A tryptophan on a helix of the recombinase NinB is the landmark of this binding site: in the starting model, side chains from two helices and a loop of a 94-residue minibinder gather around it. All structures and binding outcomes here come from computation, and none has been measured.

Target sequence: MKVQITSNVINGNLKRNRSEILETIKSFEGRDVLITFEKPKKKRSNNQNSYYWGIIVPITKQAIKIEWGEVWSSEKVHDFYKMQFNTIEIVNEKTGEVINVPKSTTENTTTDQEKYHSQIREFLKEWFNVEVPLPNEDLTLNL

Starting binder: MEEREREERGERVAEKLIRKAKKAKTIEELIQLAYIPLYIEDLRSDQLSEIAEELRKKQREIASKRRRSGGGGFFVKAIILEALIDRLLSSAAR

This is the structural model for those sequences.
């Protein structure tokens, strides 16, 4: 049984979520425990989100219009990318059903989101020969 | 004139999908190549059928080599790919 609780350390003490931490300790009374301290992973940033919807998606729409002759909505582009690069596999072992579903990107860590964006940049280069600017790239991208 | 250009683009995309399918080395690559044509509106039924058949052929080749090596996670991805190929063939039948 694995329990994870986010907290902070002030003057050698855990402060945030202290009640939950104490209840968890109490629930393990009489048992040996492994305690792990690690830096919590950050959620994706507003800058990553703005990069995706402000640069990646519009560049994709233009590339698809030029190369495939189709006009895609931003939502279709987003769904297209999620189905390729941000999925989970769901297996029902009792029925044998297997489905691959897109995972929401809102729960991605900053690392997961950058990996997602990197895969999309590779896709755009491979399929459309388009070089997408990196986040916070210089002014040459606006010219 | 715009319709002819759209058909020519569709043919180029279908050819690229088939070339990439022939070179694919993993089930994951085939899964991606199965998703792309499902999103493209202007592919003809014969193009979808040809893409699906190449994906199925390559799936069988990769599965043959994989079974000699073993591995469980491959099975789940093979089921996903087969379902996507079936969706392509269903789209081609319309």
């Amino acid at each position: 049984m694995k329990v994870q609780i986010t907290s902070n350390v002030i003057n050698g003490n855990l402060k945030r979520n202290r009640s939950e931490i104490l209840e968890t300790i109490k629930s393990f009374e009489g048992r040996d425990v492994l305690i792990t301290f690690e830096k919590p992973k950050k959620k994706r940033s507003n800058n990553q989100n703005s990069y995706y919807w402000g640069i990646i998606v519009p560049i994709t729409k233009q590339a698809i219009k030029i190369e495939w002759g189709e006009v895609w909505s931003s939502e279709k582009v987003h769904d297209f990318y999620k189905m390729q690069f941000n999925t989970i596999e769901i297996v029902n072992e009792k029925t044998g059903e297997v489905i691959n579903v897109p995972k929401s990107t809102t729960e991605n860590t900053t690392t997961d989101q950058e990996k997602y964006h990197s895969q999309i940049r590779e896709f755009l280069k491979e399929w459309f020969n388009v070089e997408v600017p990196l986040p916070n790239e210089d002014l040459t991208l606006n010219l | 004139m715009e319709e002819r250009e759209r058909e020519e683009r569709g043919e180029r995309v279908a050819e690229k999908l088939i070339r990439k399918a022939k070179k694919a080395k993993t089930i994951e690559e085939l899964i991606q190549l199965a998703y792309i044509p499902l999103y493209i509106e202007d592919l003809r039924s014969d193009q979808l059928s040809e893409i699906a058949e190449e994906l199925r052929k390559k799936q069988r080749e990769i599965a043959s080599k994989r079974r000699r090596s073993g591995g469980g996670g491959f099975f789940v991805k093979a089921i996903i790919l087969e379902a996507l190929i079936d969706r392509l063939l269903s789209s081609a039948a319309r």

That tryptophan is the target's Trp68. The binder's helix 1 lies against it and against target Trp127. Helix 2 touches both and reaches target Trp72, Phe80, Met83 and Gln84. The following loop meets target Glu70, and helix 4 rests on strands carrying target Glu89, Val98 and Asn100. Each step makes substitutions in the incumbent, the best binder so far, and is judged against it.

## Step 1: Two positions in helix 1

What do Gly10Met and Lys23Ala do together?

Prediction: Predicted affinity increases, and both are carried forward. Gly10 has no steady contact with the target, whereas methionine reaches target Trp68. Position 23 makes no lasting contact either way, so nonpolar packing on the tryptophan is the likelier explanation.

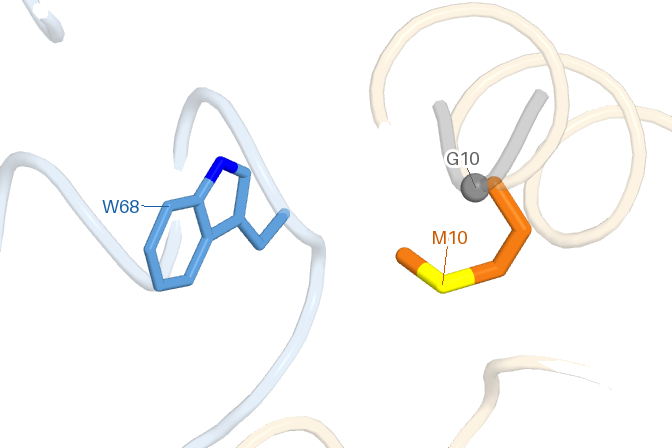
Gly10Met beside target Trp68, with the old residue in gray, the new one in orange and the target's in blue. In every panel, a dashed line is a polar contact in that particular model; the text goes by what most predictions agree on, which may be fewer bonds.

## Step 2: Shorter polar side chains

How does the binder fare with Lys16Asn and Tyr39Ser?

Prediction: The pair is predicted to weaken binding and is set aside. In helix 1, Lys16 lies along target Trp127 and hydrogen-bonds to the backbone there, while asparagine only grazes that residue. In helix 2, Ser39 still touches target Trp72 and Phe80 but loses tyrosine's packing against Lys76 and Asp79. Both replacements seem short of reach.

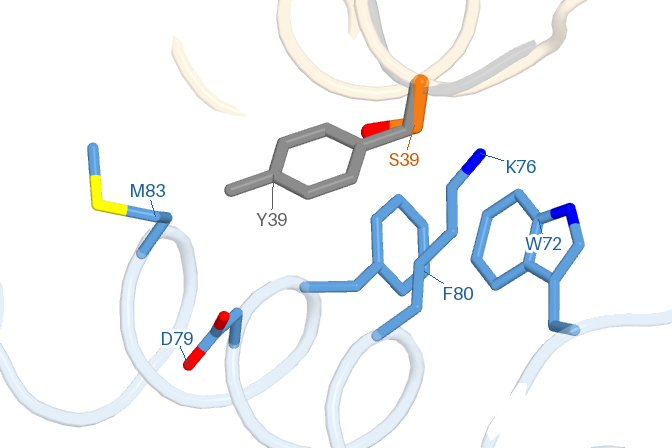
Tyr39Ser among target Trp72, Lys76, Asp79 and Phe80.

## Step 3: A histidine and two serines

What follows from Tyr39His, Asp42Ser and Ile80Ser?

Prediction: Predicted affinity is about unchanged, so the incumbent stays. His39 trades packing on target Lys76 and Asp79 for Met83. Ser42 replaces a like-charge pairing with a hydrogen bond to target Glu70, while Ser80 gives up most of isoleucine's contact with the target strands. Gains and losses may cancel.

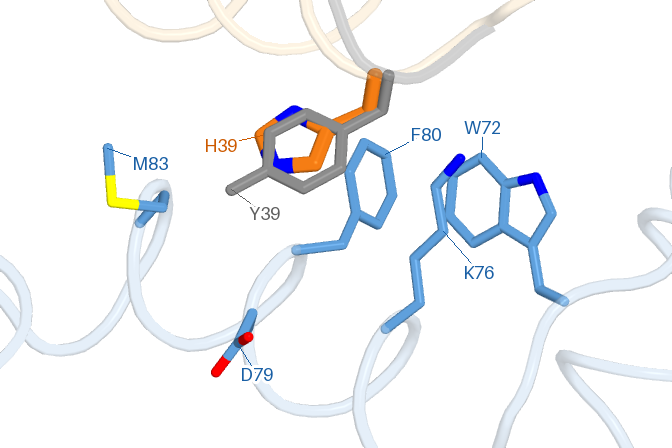
Tyr39His among target Trp72, Phe80 and Met83.

## Step 4: Across three helices

What happens with Arg9His, Ile36Thr, Val76Phe and Lys77Tyr?

Prediction: The set is strongly disfavored by the calculation, which finds no reliable placement for the binder. In the incumbent, Ile36 sits among target Trp68, Phe80, Phe123 and Trp127, and Lys77 forms a salt bridge with target Glu89. A polar threonine may suit that aromatic pocket poorly, but no substitution can be singled out.

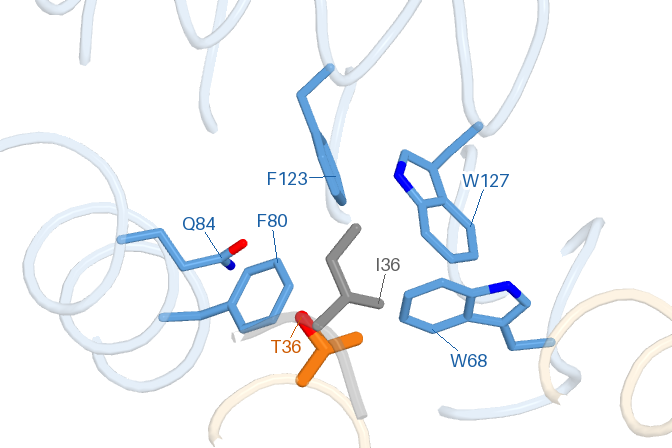
Ile36Thr with target Trp68, Phe80, Phe123 and Trp127.

## Step 5: Two isomers and a glycine

Where do Leu17Ile, Ile40Leu and Ile80Gly lead?

Prediction: They are favored by the calculation, and all enter the incumbent. Ile17 stays on target Trp127. In the loop, Leu40 keeps target Trp68 and adds Glu70, perhaps because it branches farther from the backbone, and binder Tyr35 now touches target Gln84. Gly80 loses its contacts with the strands, so that packing appears dispensable.

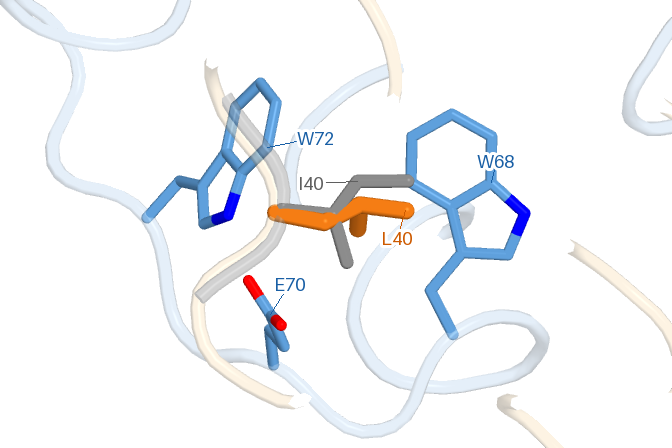
Ile40Leu near target Trp68, Glu70 and Trp72.

## Step 6: A charge reversal and a larger ring

How do Lys20Glu and Tyr39Trp compare with the incumbent?

Prediction: Predicted affinity decreases sharply. Lys20 packs against target Trp127 and forms a salt bridge with Glu126; glutamate loses both and sets acid beside acid. Trp39 gains target Met83 but drops the hydrogen bond to Asp79. Repulsion is a plausible cause, though the bulkier ring may contribute.

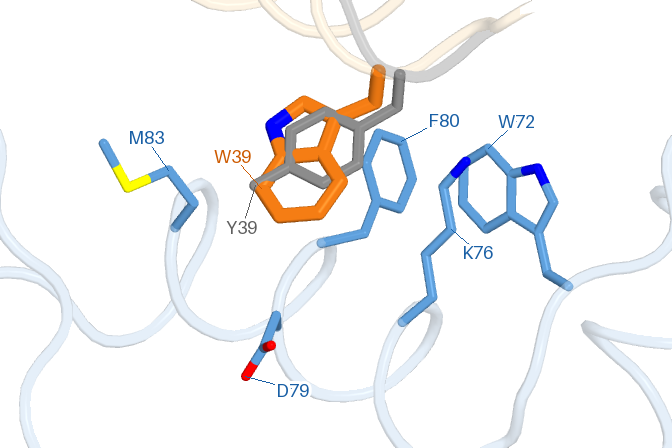
Tyr39Trp among target Trp72, Asp79, Phe80 and Met83.

## Step 7: Two tyrosines and two small residues

What is the effect of Val13Ile, Tyr35Asn, Tyr39Phe and Ala83Thr?

Prediction: Together they are predicted to strengthen binding, and all are kept. Where Tyr35 only packed, Asn35 hydrogen-bonds to target Gln84 and the backbone of target Met83. Phe39 gives up the bond to target Asp79 but adds packing on Met83. In helix 4, Thr83 bonds to the backbone of target Val98, and Ile13 keeps target Trp68 covered. The design probably benefits from pairing small polar groups with exposed backbone while keeping a nonpolar ring among the aromatics.

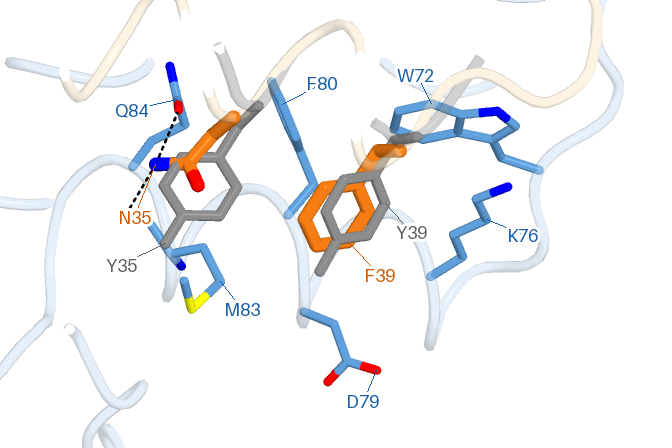
Tyr39Phe and Tyr35Asn with target Trp72, Phe80, Met83 and Gln84.

## Step 8: Around target Trp68

What do Met10Tyr and Ile36Leu bring?

Prediction: They are predicted to be harmless but offer no clear gain, and are not kept. Met10 by now only brushes the target, whereas Tyr10 hydrogen-bonds to target Glu70. Leu36 meets the same aromatic residues as isoleucine. Losses elsewhere, including the salt bridge from binder Glu41 to target Lys76, may offset the new bond.

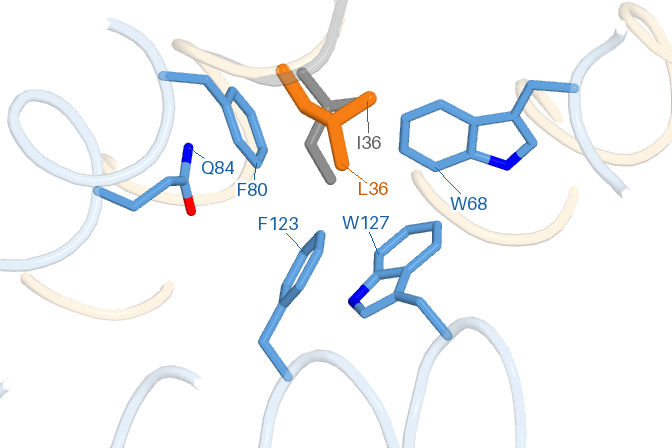
Ile36Leu among target Trp68, Phe80 and Trp127.

## Step 9: Lysine and proline in the loop

How does the design respond to Met10Ile, Asn35Ser, Leu40Lys and Asp42Pro?

Prediction: The combination is disfavored by the calculation. Lys40 gains a salt bridge with target Glu70, but Pro42, lacking an amide hydrogen, loses the backbone hydrogen bond to that residue. Ser35 makes none of asparagine's hydrogen bonds, and Ile10 has no stable contact. The losses apparently outweigh the new charge pair.

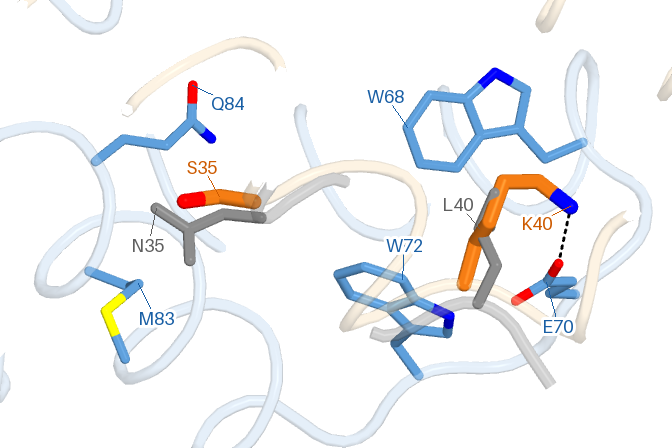
Leu40Lys and Asn35Ser with target Trp68, Glu70, Met83 and Gln84.

## Step 10: From helix 2 to helix 3

What comes of Gln32Tyr, Glu41Asp, Asp42Gly and Ser45Ala?

Prediction: Predicted affinity decreases. Tyr32 adds packing on target Gln84, Phe85 and Phe123 and a hydrogen bond to Trp127. Asp41 keeps the salt bridge to target Lys76 but puts its charge near target Glu70, against which binder positions 40 and 42 no longer pack. Position 45 remains off the interface. These mixed changes do not reveal the cause.

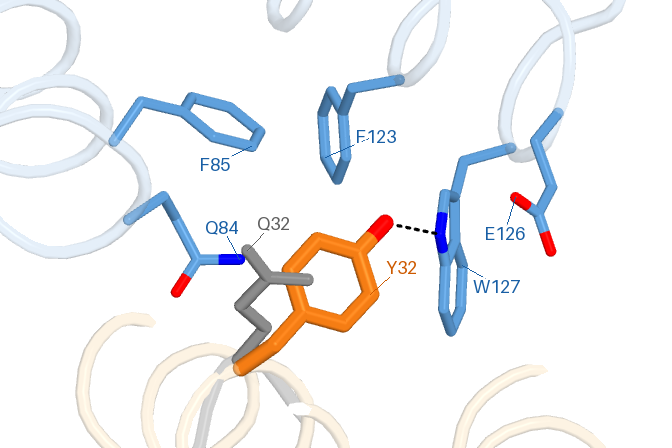
Gln32Tyr with target Gln84, Phe85, Phe123 and Trp127.

## Step 11: Three hydroxyls and a ring

And if the substitutions are Ile13Thr, Asn35Phe, Phe39Tyr and Asp42Ser?

Prediction: They are predicted to be harmful. Thr13, Tyr39 and Ser42 gain hydrogen bonds to target Trp68, Asp79 and Glu70, respectively. However, Phe35 cannot reproduce asparagine's bonds to target Met83 and Gln84, and Tyr39 loses its packing on that methionine. The new hydroxyls may gain little, since they must give up water to bond.

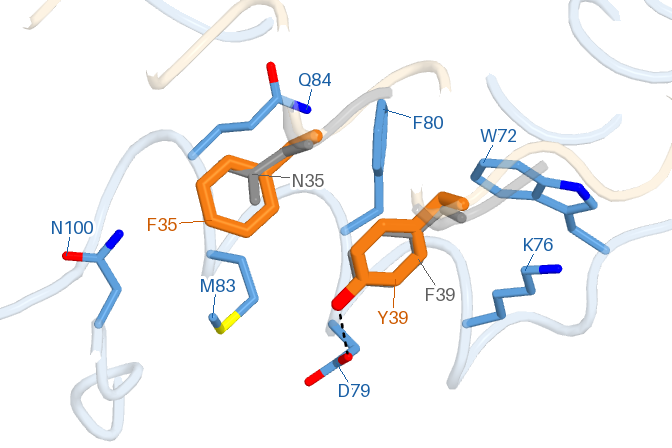
Phe39Tyr and Asn35Phe with target Asp79, Phe80, Met83 and Gln84.

## Step 12: Partners of the target backbone

What results from Lys16Val, Gln32Asn, Thr83Glu and Leu84Tyr?

Prediction: Binding is predicted to weaken greatly, and the model of the complex is too uncertain to give contacts. In the incumbent, Lys16 and Thr83 hydrogen-bond to the target backbone at Glu126 and Val98. Valine has no polar side chain to offer, and glutamate would bring an acid toward already acidic strands. Either could matter.

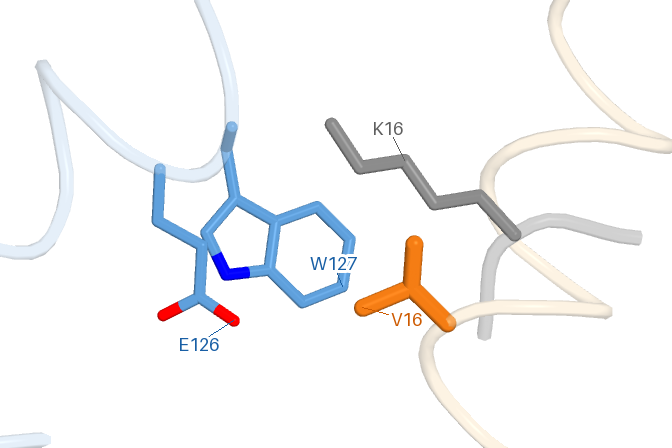
Lys16Val beside target Glu126 and Trp127.

## Step 13: Helices 2 and 4

How do Ile31Lys, Gln32Tyr and Ile79Gly fare?

Prediction: The calculation disfavors them. Lys31 gains a hydrogen bond to target Asn100, and Tyr32 again spreads over the target's aromatic residues. Meanwhile Gly79 loses isoleucine's packing on target Glu97 and Val98, binder Val76 loses its strand contacts, and binder Asn35 loses its bond to the target backbone. A loosened helix 4 may be part of the cost.

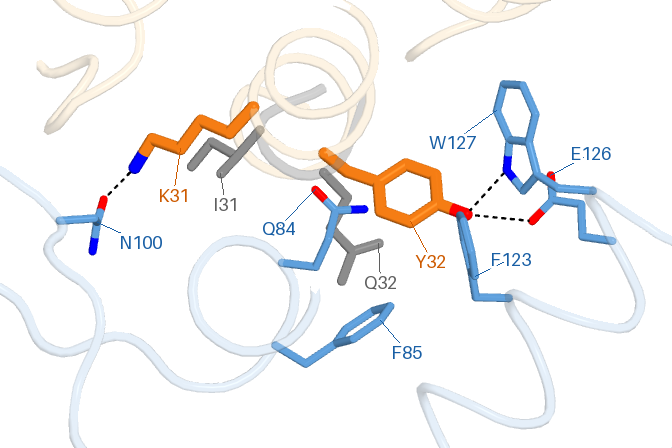
Gln32Tyr and Ile31Lys with target Phe85, Asn100, Phe123 and Trp127.

## Step 14: A shift in charge

What do Lys20Met, Gln32Asp and Asn35Tyr do?

Prediction: Predicted affinity decreases by a wide margin. Met20 preserves lysine's packing but not its salt bridge with target Glu126. Asp32 hardly reaches target Gln84, and Tyr35 packs without hydrogen-bonding. As in step 6, a large setback accompanies the removal of Lys20, which suggests, without isolating it, that the positive charge matters.

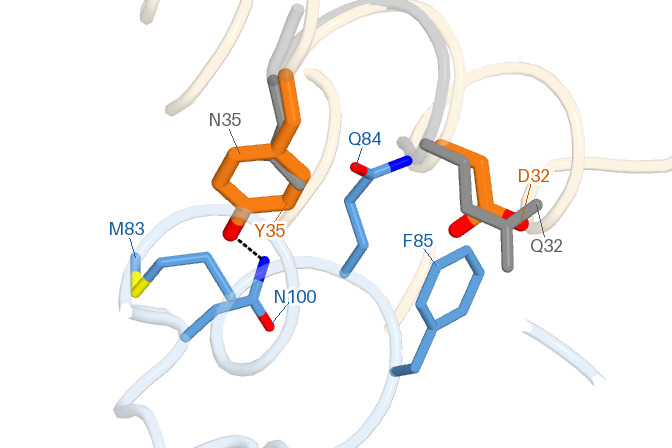
Asn35Tyr and Gln32Asp near target Met83, Gln84 and Phe85.

## Step 15: Arginine among the aromatics

What about Arg9Gln, Phe39Arg, Ile79Phe and Thr83Val?

Prediction: This set is predicted to be very harmful. Arg39 loses packing on target Lys76, Asp79 and Met83, and its charge probably sits poorly near that lysine. Val83 lacks the hydroxyl for threonine's bond to target Val98. Gln9 leaves target Trp68 for Ile66 and Glu67, and Phe79 no longer touches target Glu97.

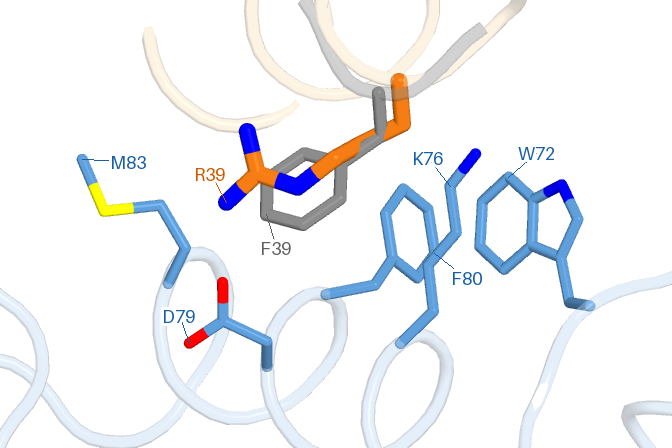
Phe39Arg among target Trp72, Lys76, Asp79 and Phe80.

## Step 16: Positions 32 and 41

How do Gln32Tyr and Glu41Asp behave without their companions from step 10?

Prediction: The pair is predicted to weaken binding. Tyr32 again gains aromatic neighbors, and Asp41 again brings its charge near target Glu70. Binder Asn35 stops packing on target Met83, as does binder Leu40 on target Glu70. The added contacts may come at the expense of the fit nearby.

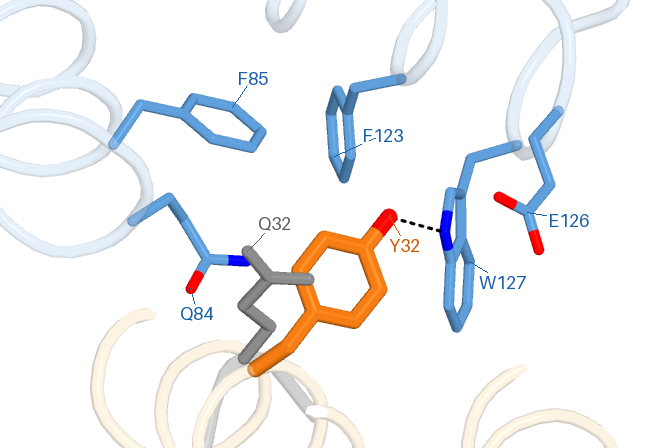
Gln32Tyr beside target Gln84, Phe85, Phe123 and Trp127.

## Step 17: Positions 41 and 78

What if Glu41Asp comes with Ala78Val instead?

Prediction: The calculation is indifferent, and the incumbent stands. Asp41 retains glutamate's backbone bond to target Glu70 and salt bridge to target Lys76, while position 78 makes no steady contact. Because the shorter acid is tolerated here, Gln32Tyr becomes the likelier liability in step 16, and perhaps in steps 10 and 13.

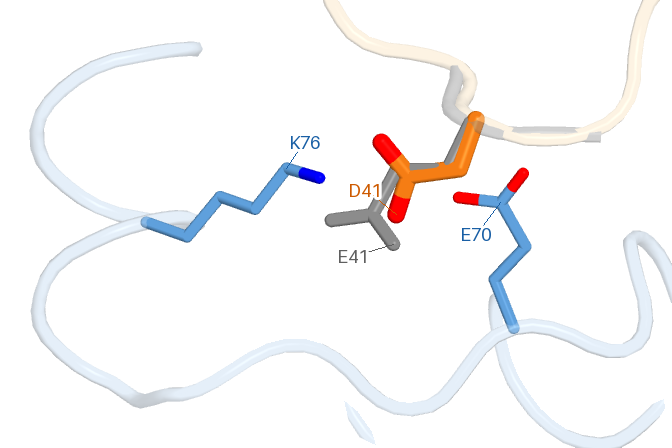
Glu41Asp with target Glu70 and Lys76.

## Step 18: Leucine, phenylalanine and histidine

Where do Ile13Leu, Leu33Phe and Phe39His take the design?

Prediction: They are heavily disfavored by the calculation. The binder shifts on the target, and His39 bonds to target Glu70 instead of filling phenylalanine's place by Trp72 and Phe80. Leu13 and Phe33 both touch target Trp127, while binder Asn35 loses its hydrogen bonds. Histidine is tolerated in step 3, so the shift may depend on its companions or on the changed incumbent.

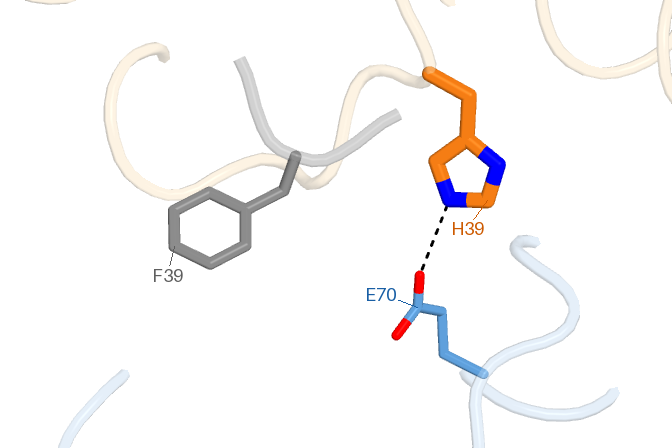
Phe39His and target Glu70, with the old binder laid onto the new pose.

## Step 19: Redistributing bulk in helix 2

What is the outcome of Leu33Ala, Ile36Phe and Lys77Glu?

Prediction: Predicted affinity decreases steeply, and no trustworthy arrangement of the complex emerges. Judging from the incumbent, alanine would withdraw Leu33's packing on target Trp127, phenylalanine might crowd the aromatic pocket, and glutamate would repel target Glu89. Their separate effects are unknown.

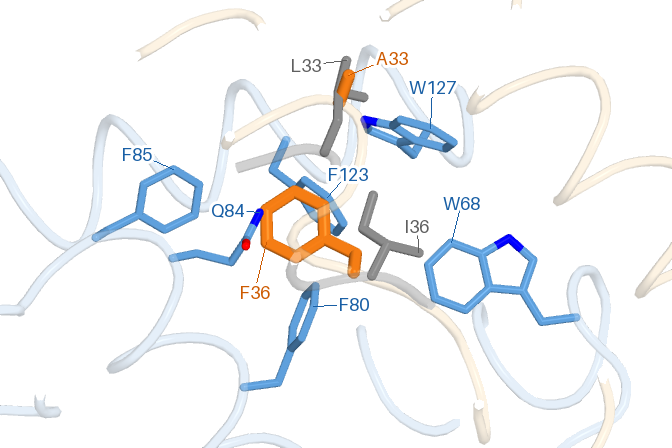
Ile36Phe and Leu33Ala with target Trp68, Phe80 and Trp127, the variant laid onto the incumbent's pose.

## What the target asks of a binder

The best design overall is the incumbent from step 7, strongly favored over the start and modelled with a confident interface. It carries Gly10Met, Val13Ile, Leu17Ile, Lys23Ala, Tyr35Asn, Tyr39Phe, Ile40Leu, Ile80Gly and Ala83Thr.

Final binder: MEEREREERMERIAEKIIRKAKAAKTIEELIQLANIPLFLEDLRSDQLSEIAEELRKKQREIASKRRRSGGGGFFVKAIGLETLIDRLLSSAAR

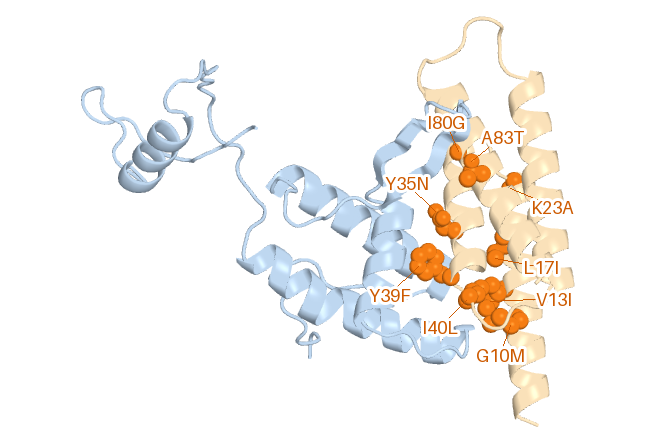
The final complex, with the target in pale blue, the binder in pale orange and side chains that differ from the start as orange spheres.

Since substitutions come in groups, preferences at single positions are inferences. The predictions favor medium-sized aliphatic side chains at binder positions 13, 17, 33, 36 and 40, covering target Trp68 and Trp127. At 39 they favor phenylalanine, with tyrosine also serviceable, against target Trp72 and Phe80.

Around that core they favor well-placed polar groups: binder Lys16 and Lys20 at target Glu126, Gln32 and Asn35 by target Gln84, and a loop backbone at 41 and 42 free to bond with target Glu70, with an acid at 41 facing target Lys76. On the strands, they favor keeping the packing of binder Val76 and Ile79, the charge of Lys77 and the hydroxyl of Thr83.

They disfavor designs that remove the positive charge at binder position 16, 20 or 77, replace Asn35, put proline at 42, or place serine, arginine or tryptophan at 39. Threonine or phenylalanine at 36 is also suspect, as is tyrosine at 32, which touches more of the target yet always accompanies lower predicted affinity.